# Editing an antibody against a fungal H-type lectin domain

The site on this H-type lectin domain-containing protein from Terfezia boudieri ATCC MYA-4762 posed a problem of mixed chemistry. A short helix, a loop and neighboring strands set acidic and basic side chains among small nonpolar patches, so a binder had to cover the surface while satisfying its polar groups.

Target sequence: MSTGQEFSLSLKVDSGTWSTENVRDGHPVGKTEGRILFSQKFTSVPTVIVSLTSADVSKEFNFRLKVFASHVNLEGFTVHANSWADTKIHSCGVSWLAIGH

Starting antibody Fv, heavy and light variable domains: VH: EVQLQESGPSLVKPSQTLSLTCSVTGDSVSSGPWSWIRKFPGNKLEYMGYIAISGQTNYHPSLKSRISITRDTSKNQHYLQLSSVTTEDTATYYCANWRYDYWGEGTLVTVSA VL: DIVLTQSPATLSVTPGDSVSLSCRASQSVSSYFHWYQQKSHESPRLLIKYATELVSGIPSRFSGSGSGTDFTLSINSVETEDFGMYFCQQRFAQNLTFGGGTKLEIK

Co-folded model of the target and the binder:
Amino acid sequence: MSTGQEFSLSLKVDSGTWSTENVRDGHPVGKTEGRILFSQKFTSVPTVIVSLTSADVSKEFNFRLKVFASHVNLEGFTVHANSWADTKIHSCGVSWLAIGH
Amino acid sequence: EVQLQESGPSLVKPSQTLSLTCSVTGDSVSSGPWSWIRKFPGNKLEYMGYIAISGQTNYHPSLKSRISITRDTSKNQHYLQLSSVTTEDTATYYCANWRYDYWGEGTLVTVSA
Amino acid sequence: DIVLTQSPATLSVTPGDSVSLSCRASQSVSSYFHWYQQKSHESPRLLIKYATELVSGIPSRFSGSGSGTDFTLSINSVETEDFGMYFCQQRFAQNLTFGGGTKLEIK
Repeated sequence: MSTGQEFSLSLKVDSGTWSTENVRDGHPVGKTEGRILFSQKFTSVPTVIVSLTSADVSKEFNFRLKVFASHVNLEGFTVHANSWADTKIHSCGVSWLAIGH
Repeated sequence: EVQLQESGPSLVKPSQTLSLTCSVTGDSVSSGPWSWIRKFPGNKLEYMGYIAISGQTNYHPSLKSRISITRDTSKNQHYLQLSSVTTEDTATYYCANWRYDYWGEGTLVTVSA
Repeated sequence: DIVLTQSPATLSVTPGDSVSLSCRASQSVSSYFHWYQQKSHESPRLLIKYATELVSGIPSRFSGSGSGTDFTLSINSVETEDFGMYFCQQRFAQNLTFGGGTKLEIK
């Protein structure tokens, strides 16, 4: 009979921050992206969540911003901070979380 | 014109903490992100970390347990501390703005018993 | 980390020659890529930003090209003050990396 000993895959959590200032100055552009590398490799592709934490936005134009992750693999992901139309985002920052094995 | 100048000891013993100061003139230390970079013997450059305008820091993962970057706005300086040094930390240390278009002159730090 | 591989390691030329220095990234860095010069006993100097943009004050004989993984720094008609080390850098990945350098030396 089982002794109640736990058998589990180790759940791995990695997290951090990123800013558009990592890759560009404060001149607004519509698309900004960068690469985040995990502090350790996952053994399966993790789920990644990106959350906006700050934005320096021109008051002259409507606020339009999308932050998201793409190209998630065992070693990292691509973070995006995109605006559209005439929106001017001088900078923005995000926090991210990766959960997996 | 922004000018950066590193200062601190040129010789540090193994296991001690290396402490360096970057003095900023021509701009406020609170106006930029500021970085530390080192150049090993053999011309290899290594990014160490930066301190953002907000005061948040980012460190190279290989140094994360040993490094601290801080600033003092009243003195217009930012600082590097690297603990538990070994001879492999012997390098020329530079401070730079985040865009890397202004660099200090560099200071050679030798880690030796 | 994204590895940047510079070639050749050393390039020996006569003033007046035109040269190209190569830097290859282990994965795409888009155009978040920069070139630096470092002369003996000096700090690095930014030459080219974002792969192709010449920095103000840098002579027009310098130019950059490429995107993604393959990047080139070109010097048209090398002058005596151009000898020294050249480093590439990527800023696409949050952990910034530099190439190993190319030494440009007089023949």

All structures and effects on binding described here were computed, not measured. Numbering runs sequentially along each chain rather than following an antibody convention. Binder residues are labeled heavy or light.

## Heavy Ala52→Leu/Ile53→Arg

In the second heavy-chain binding loop, CDR-H2, Ala52 had no lasting contact and Ile53 lay against target Glu21. Taking on these edits gave a predicted improvement in binding, and both were carried forward.

Arg53 kept the packing and added a salt bridge to Glu21, while Leu52 grazed the helix. Heavy Tyr50 gained a hydrogen bond to target Asn22, and light Arg91 lost its own. Charge pairing probably helped, although neither edit was tested alone.

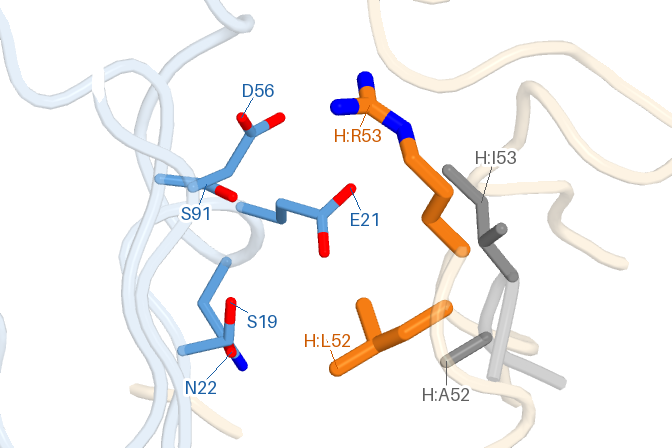
Heavy Ala52→Leu/Ile53→Arg near target Ser19, Glu21, Asn22, Asp56 and Ser91, with old side chains gray, new ones orange and target residues blue. In every panel, a dashed line is a polar contact in that particular model; the description keeps to bonds found in a majority of the models.

## Light Tyr50→Asn/Gln94→Arg

Tyr50 in CDR-L2 brushed target Val23 and Arg24, while Gln94 in CDR-L3 hydrogen-bonded to the backbone of target Thr17 and Arg35. The predicted effect on binding was strongly detrimental, and the mutant was dropped.

It could not be placed reliably on the target. Arginine may have fitted poorly where glutamine met the backbone, but either edit could have been responsible.

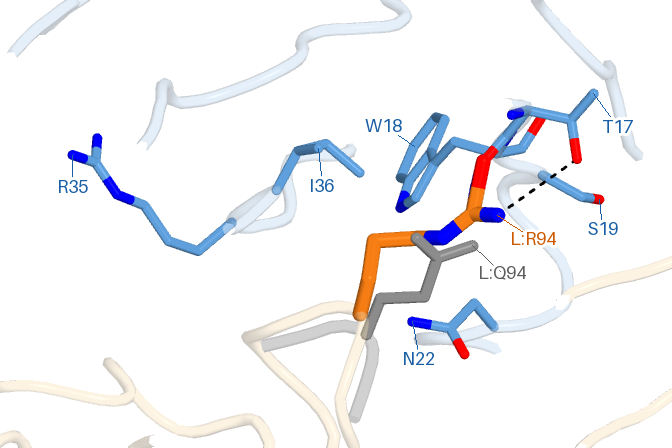
Light Gln94→Arg with target Thr17, Trp18, Asn22, Arg35 and Ile36.

## Heavy Arg99→Gly/light Ala93→Ser

Arg99 in CDR-H3 and Ala93 in CDR-L3 made only glancing contact with target Asp25 and Arg35, respectively. Swapped into the best design so far, the pair left predicted binding about the same and was not kept.

Gly99 lost the contact, and Ser93 skimmed target Arg35 and Leu37. Arg99 apparently contributed little, unless the serine offset its loss.

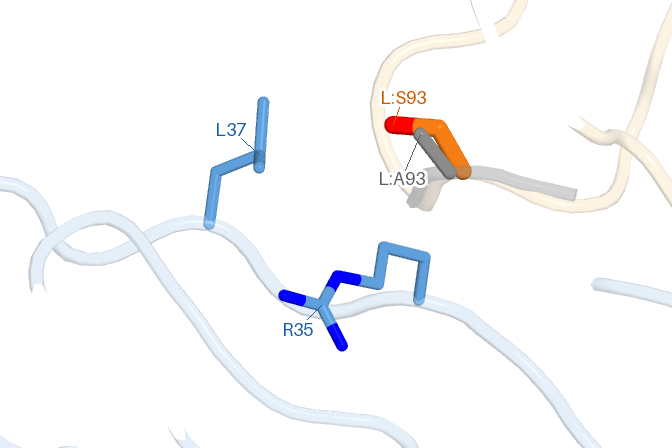
Light Ala93→Ser beside target Arg35 and Leu37.

## Heavy Tyr50→Asn/light Ser30→Lys

Heavy Tyr50 hydrogen-bonded to and rested against target Asn22, and Ser30 in CDR-L1 grazed target Glu33. With these edits, the antibody was predicted to bind neither more tightly nor more weakly, and they were set aside.

Lys30 formed a salt bridge with Glu33. Asn50 largely withdrew from Asn22, which bonded to heavy Asn58 instead. Gains and losses may have canceled.

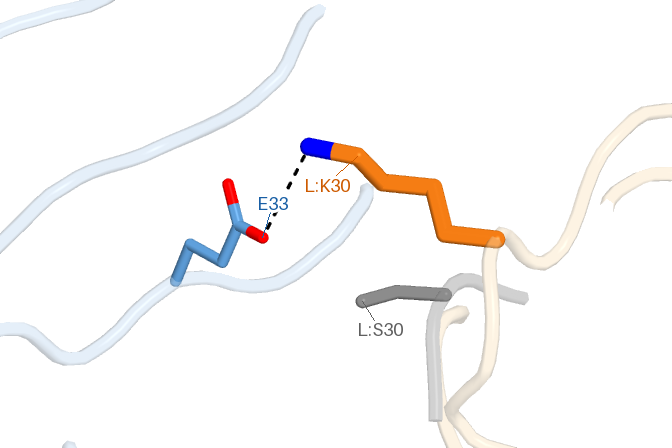
Light Ser30→Lys beside target Glu33.

## Heavy Asn58→Tyr

Asn58 in CDR-H2 had no persistent contact with the target. Judged against the best design so far, the predicted effect was an improvement, and the edit was retained.

Tyr58 made no persistent contact in this model either. Elsewhere, heavy Leu52 settled against target Glu21, and light Lys49 formed a salt bridge with target Asp25. The benefit may have been indirect, as the tyrosine's own contacts did not explain it.

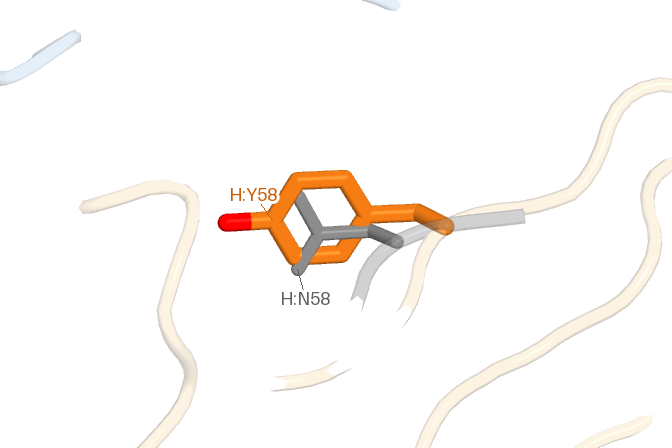
Heavy Asn58→Tyr, with no target residue near enough to be drawn.

## Heavy Pro33→Lys

Pro33 in CDR-H1 lightly touched target Glu21. Predicted binding worsened, so the proline stayed.

Lys33 lay against Glu21 and hydrogen-bonded to the backbone of target Glu21 and Arg24. However, heavy Arg53 lost a salt bridge to target Asp56, and light Tyr32 lost a hydrogen bond to the backbone of target Glu33. The long side chain may have shifted the fit at a cost that exceeded its local gains.

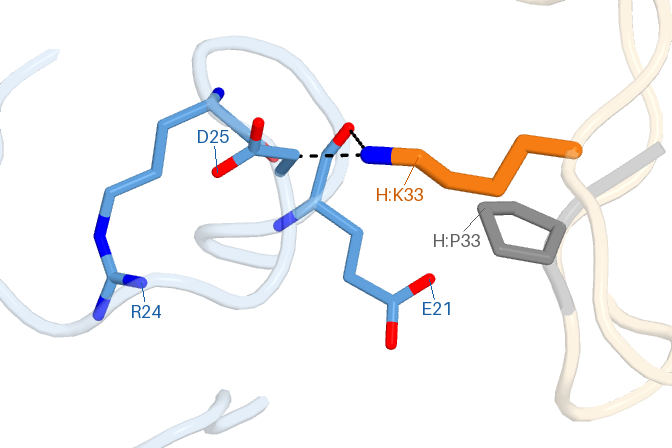
Heavy Pro33→Lys near target Glu21, Arg24 and Asp25.

## Heavy Ser30→Thr/light Ala93→Thr

Ser30 in CDR-H1 had no regular contact, while light Ala93 brushed target Asn22 and Arg35. Adopting the threonines improved predicted binding, and this mutant became the best design so far.

Heavy Thr30 remained uninvolved, but Thr93 nestled against target Arg35 and Leu37. Light Gln94 gained packing with target Trp18 while losing its backbone bond to Arg35. Threonine's methyl group plausibly filled space that alanine and serine could not, although the pairing left the credit uncertain.

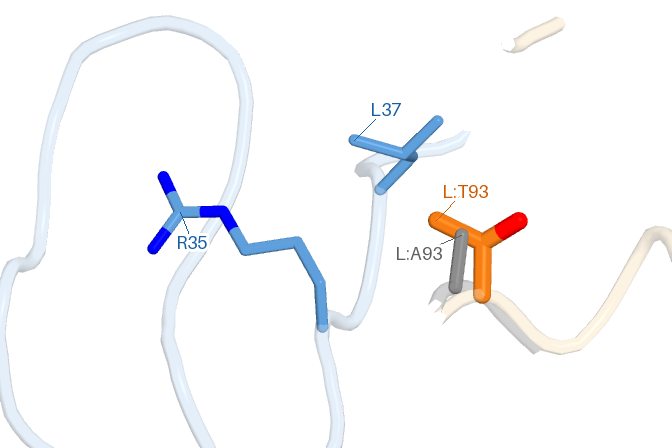
Light Ala93→Thr beside target Arg35 and Leu37.

## Heavy Trp98→His

Trp98 in CDR-H3 lay across target Val23, Arg24 and Asp25. The computed effect on binding was detrimental, and the edit was rejected.

His98 gave up that packing and hydrogen-bonded to the backbone of target Glu21. Heavy Arg99 also gained a salt bridge to Asp25. These polar contacts apparently could not replace the broad surface of the indole ring.

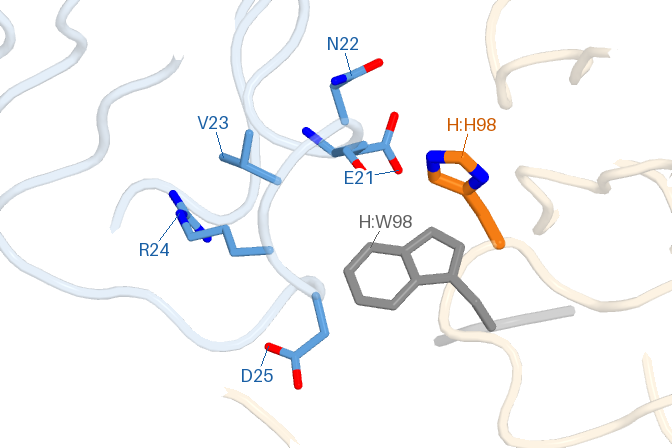
Heavy Trp98→His beside target residues Glu21 through Asp25.

## Heavy Tyr58→Asn/light Tyr50→Lys

In the best design so far, heavy Tyr58 now hydrogen-bonded to target Thr17 and leaned on Asn22. Light Tyr50 skimmed target Val23, Arg24 and Asp25. Swapping in the pair sharply impaired predicted binding, and it was discarded.

Neither replacement held a contact, and packing was lost between heavy Gln56 and Thr17 and between light Gln94 and target Ile36. Undoing the earlier gain at heavy position 58 probably accounted for part of the loss.

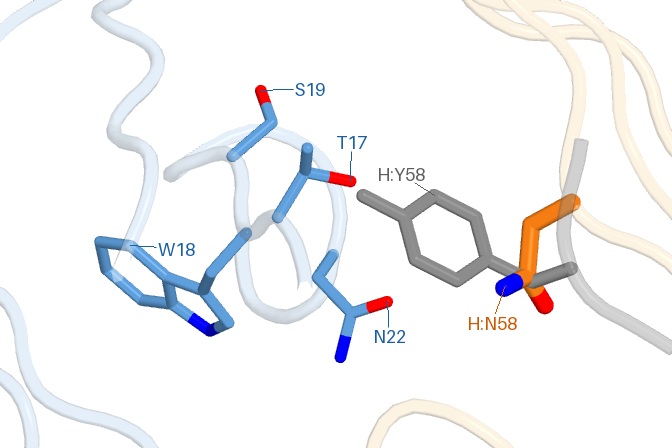
Heavy Tyr58→Asn with target Thr17, Trp18, Ser19 and Asn22.

## Light Gln94→His

Gln94 hydrogen-bonded to the backbone of target Thr17 and fitted against Trp18 and Ile36. Once histidine was introduced, the antibody became a much weaker binder in the prediction, so glutamine stayed.

His94 merely grazed target Asn22. Together with the earlier arginine mutant, this suggested that the position needed the particular reach and shape of glutamine's neutral amide.

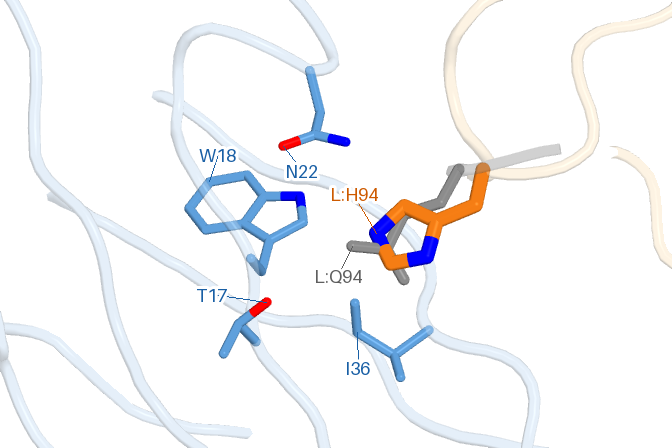
Light Gln94→His with target Thr17, Trp18, Asn22 and Ile36.

## Light Phe92→Ile

Phe92 in CDR-L3 covered target Glu33, Gly34 and Arg35, and its backbone bonded to that of Arg35. Relative to the best design so far, predicted binding was reduced, and the edit was not adopted.

Ile92 preserved the backbone bond but packed only against Gly34, and light Ser30 lost a hydrogen bond to Glu33. A flat ring probably covered this glycine-centered stretch better than a branched side chain could.

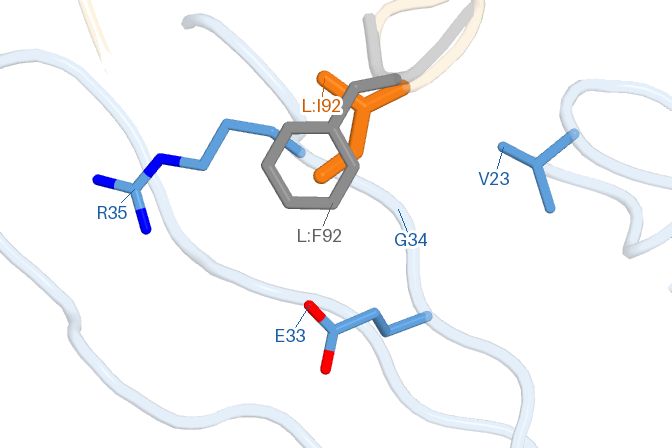
Light Phe92→Ile near target Val23, Glu33, Gly34 and Arg35.

## Heavy Trp98→His/light Ser31→Asn

Heavy Trp98 spanned target Val23 through Asp25, whereas Ser31 in CDR-L1 had no lasting contact. Modeled binding worsened, and the mutant was dropped.

His98 only brushed target Glu21 and Asn22, and Asn31 stayed clear of the target. The loss resembled that of the histidine alone, again implicating the missing indole.

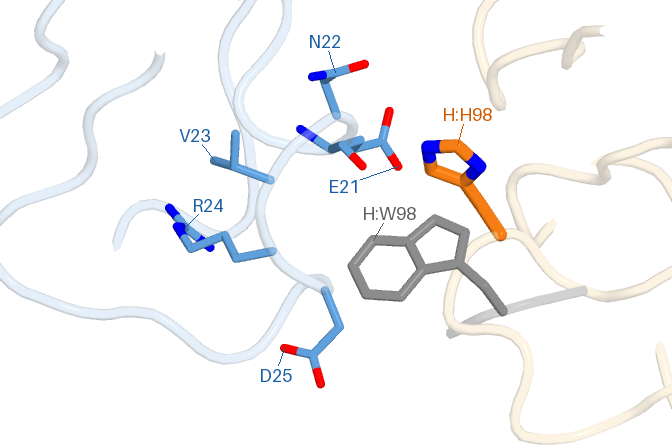
Heavy Trp98→His with target Glu21, Asn22, Val23, Arg24 and Asp25.

## Heavy Tyr58→Asn/light Tyr32→Asp

Heavy Tyr58 engaged target Thr17 and Asn22. Tyr32 in CDR-L1 rested on target Val23 and Glu33 and hydrogen-bonded to the Glu33 backbone. Taking on these edits caused a large predicted loss of binding, and neither was kept.

No dependable bound arrangement emerged. Aspartate would have put negative charge beside Glu33 and removed nonpolar cover from Val23, but its effect could not be separated from the loss of Tyr58.

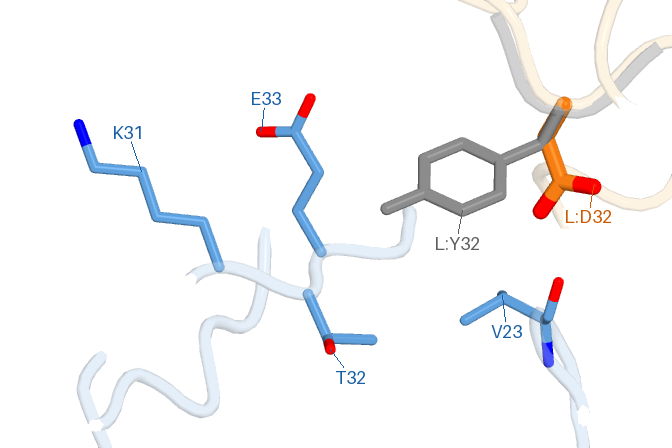
Light Tyr32→Asp, overlaid on the earlier design's pose, with target Val23, Lys31, Thr32 and Glu33.

## Light Ser31→Asn

Ser31, here changed alone, did not consistently reach the target. The predicted effect on binding was essentially neutral, and serine was retained.

Asn31 made no lasting contact either, supporting the view that histidine had caused the loss when the two edits were combined.

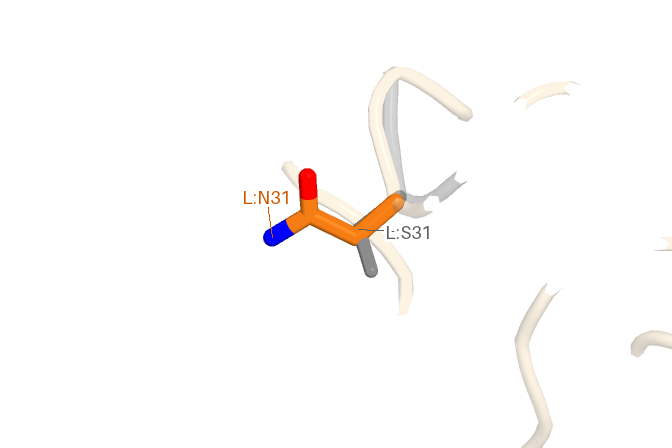
Light Ser31→Asn, with no target residue close enough to be shown.

## Light Tyr32→Ile/Leu96→Arg

Tyr32 contacted target Val23 and Glu33, while Leu96 in CDR-L3 grazed target Asn22. Placed in the best design so far, these edits scarcely altered predicted binding and were not carried forward.

Ile32 kept the Val23 packing but lost Glu33, and Arg96 hydrogen-bonded to the backbone of target Glu21 and Asn22. Either these new bonds compensated, or nonpolar contact with Val23 was most of what position 32 required.

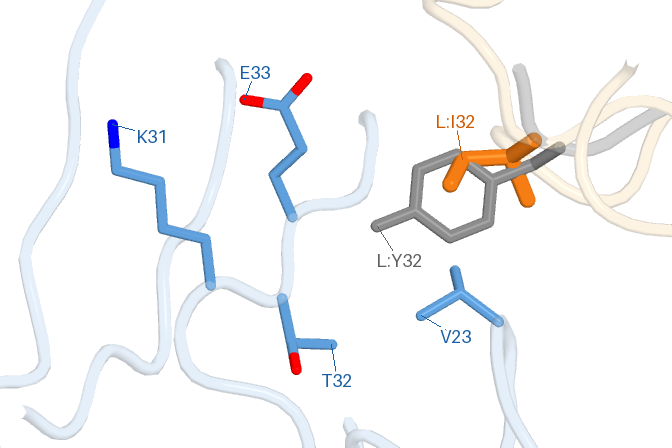
Light Tyr32→Ile with target Val23, Lys31, Thr32 and Glu33.

## The final design

The best design overall carried heavy Ser30→Thr/Ala52→Leu/Ile53→Arg/Asn58→Tyr and light Ala93→Thr. It was predicted to bind far better than the starting antibody, with a confidently modeled interface.

Final sequence: VH: EVQLQESGPSLVKPSQTLSLTCSVTGDSVTSGPWSWIRKFPGNKLEYMGYILRSGQTYYHPSLKSRISITRDTSKNQHYLQLSSVTTEDTATYYCANWRYDYWGEGTLVTVSA VL: DIVLTQSPATLSVTPGDSVSLSCRASQSVSSYFHWYQQKSHESPRLLIKYATELVSGIPSRFSGSGSGTDFTLSINSVETEDFGMYFCQQRFTQNLTFGGGTKLEIK

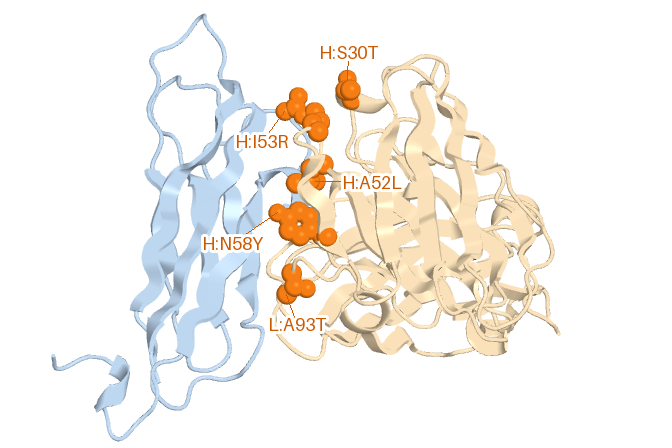
The whole final complex, with the target pale blue, the binder pale orange and side chains that differ from the start shown as orange spheres.

## What the predictions favored at this site

On the heavy chain, the predictions favored tryptophan at position 98 across target Val23 through Asp25, and tyrosine at 58 near target Thr17 and Asn22. They also favored leucine at 52 together with arginine at 53, which in the final model formed salt bridges with target Glu21 and Asp56.

On the light chain, they favored a flat aromatic ring at 92 over target Glu33 through Arg35, and glutamine at 94 to meet the Thr17 backbone, Trp18 and Ile36. With less certainty, they supported threonine at 93 against target Arg35 and Leu37, and a side chain at 32 able to cover target Val23.

The edits to avoid were histidine at heavy 98 or light 94, isoleucine at light 92, lysine at heavy 33 and a return to asparagine at heavy 58. Arginine at light 94, aspartate at light 32 and replacements of light Tyr50 were suspect, but appeared only in pairs. New hydrogen bonds or salt bridges did not ensure better predicted binding when established contacts were lost in exchange.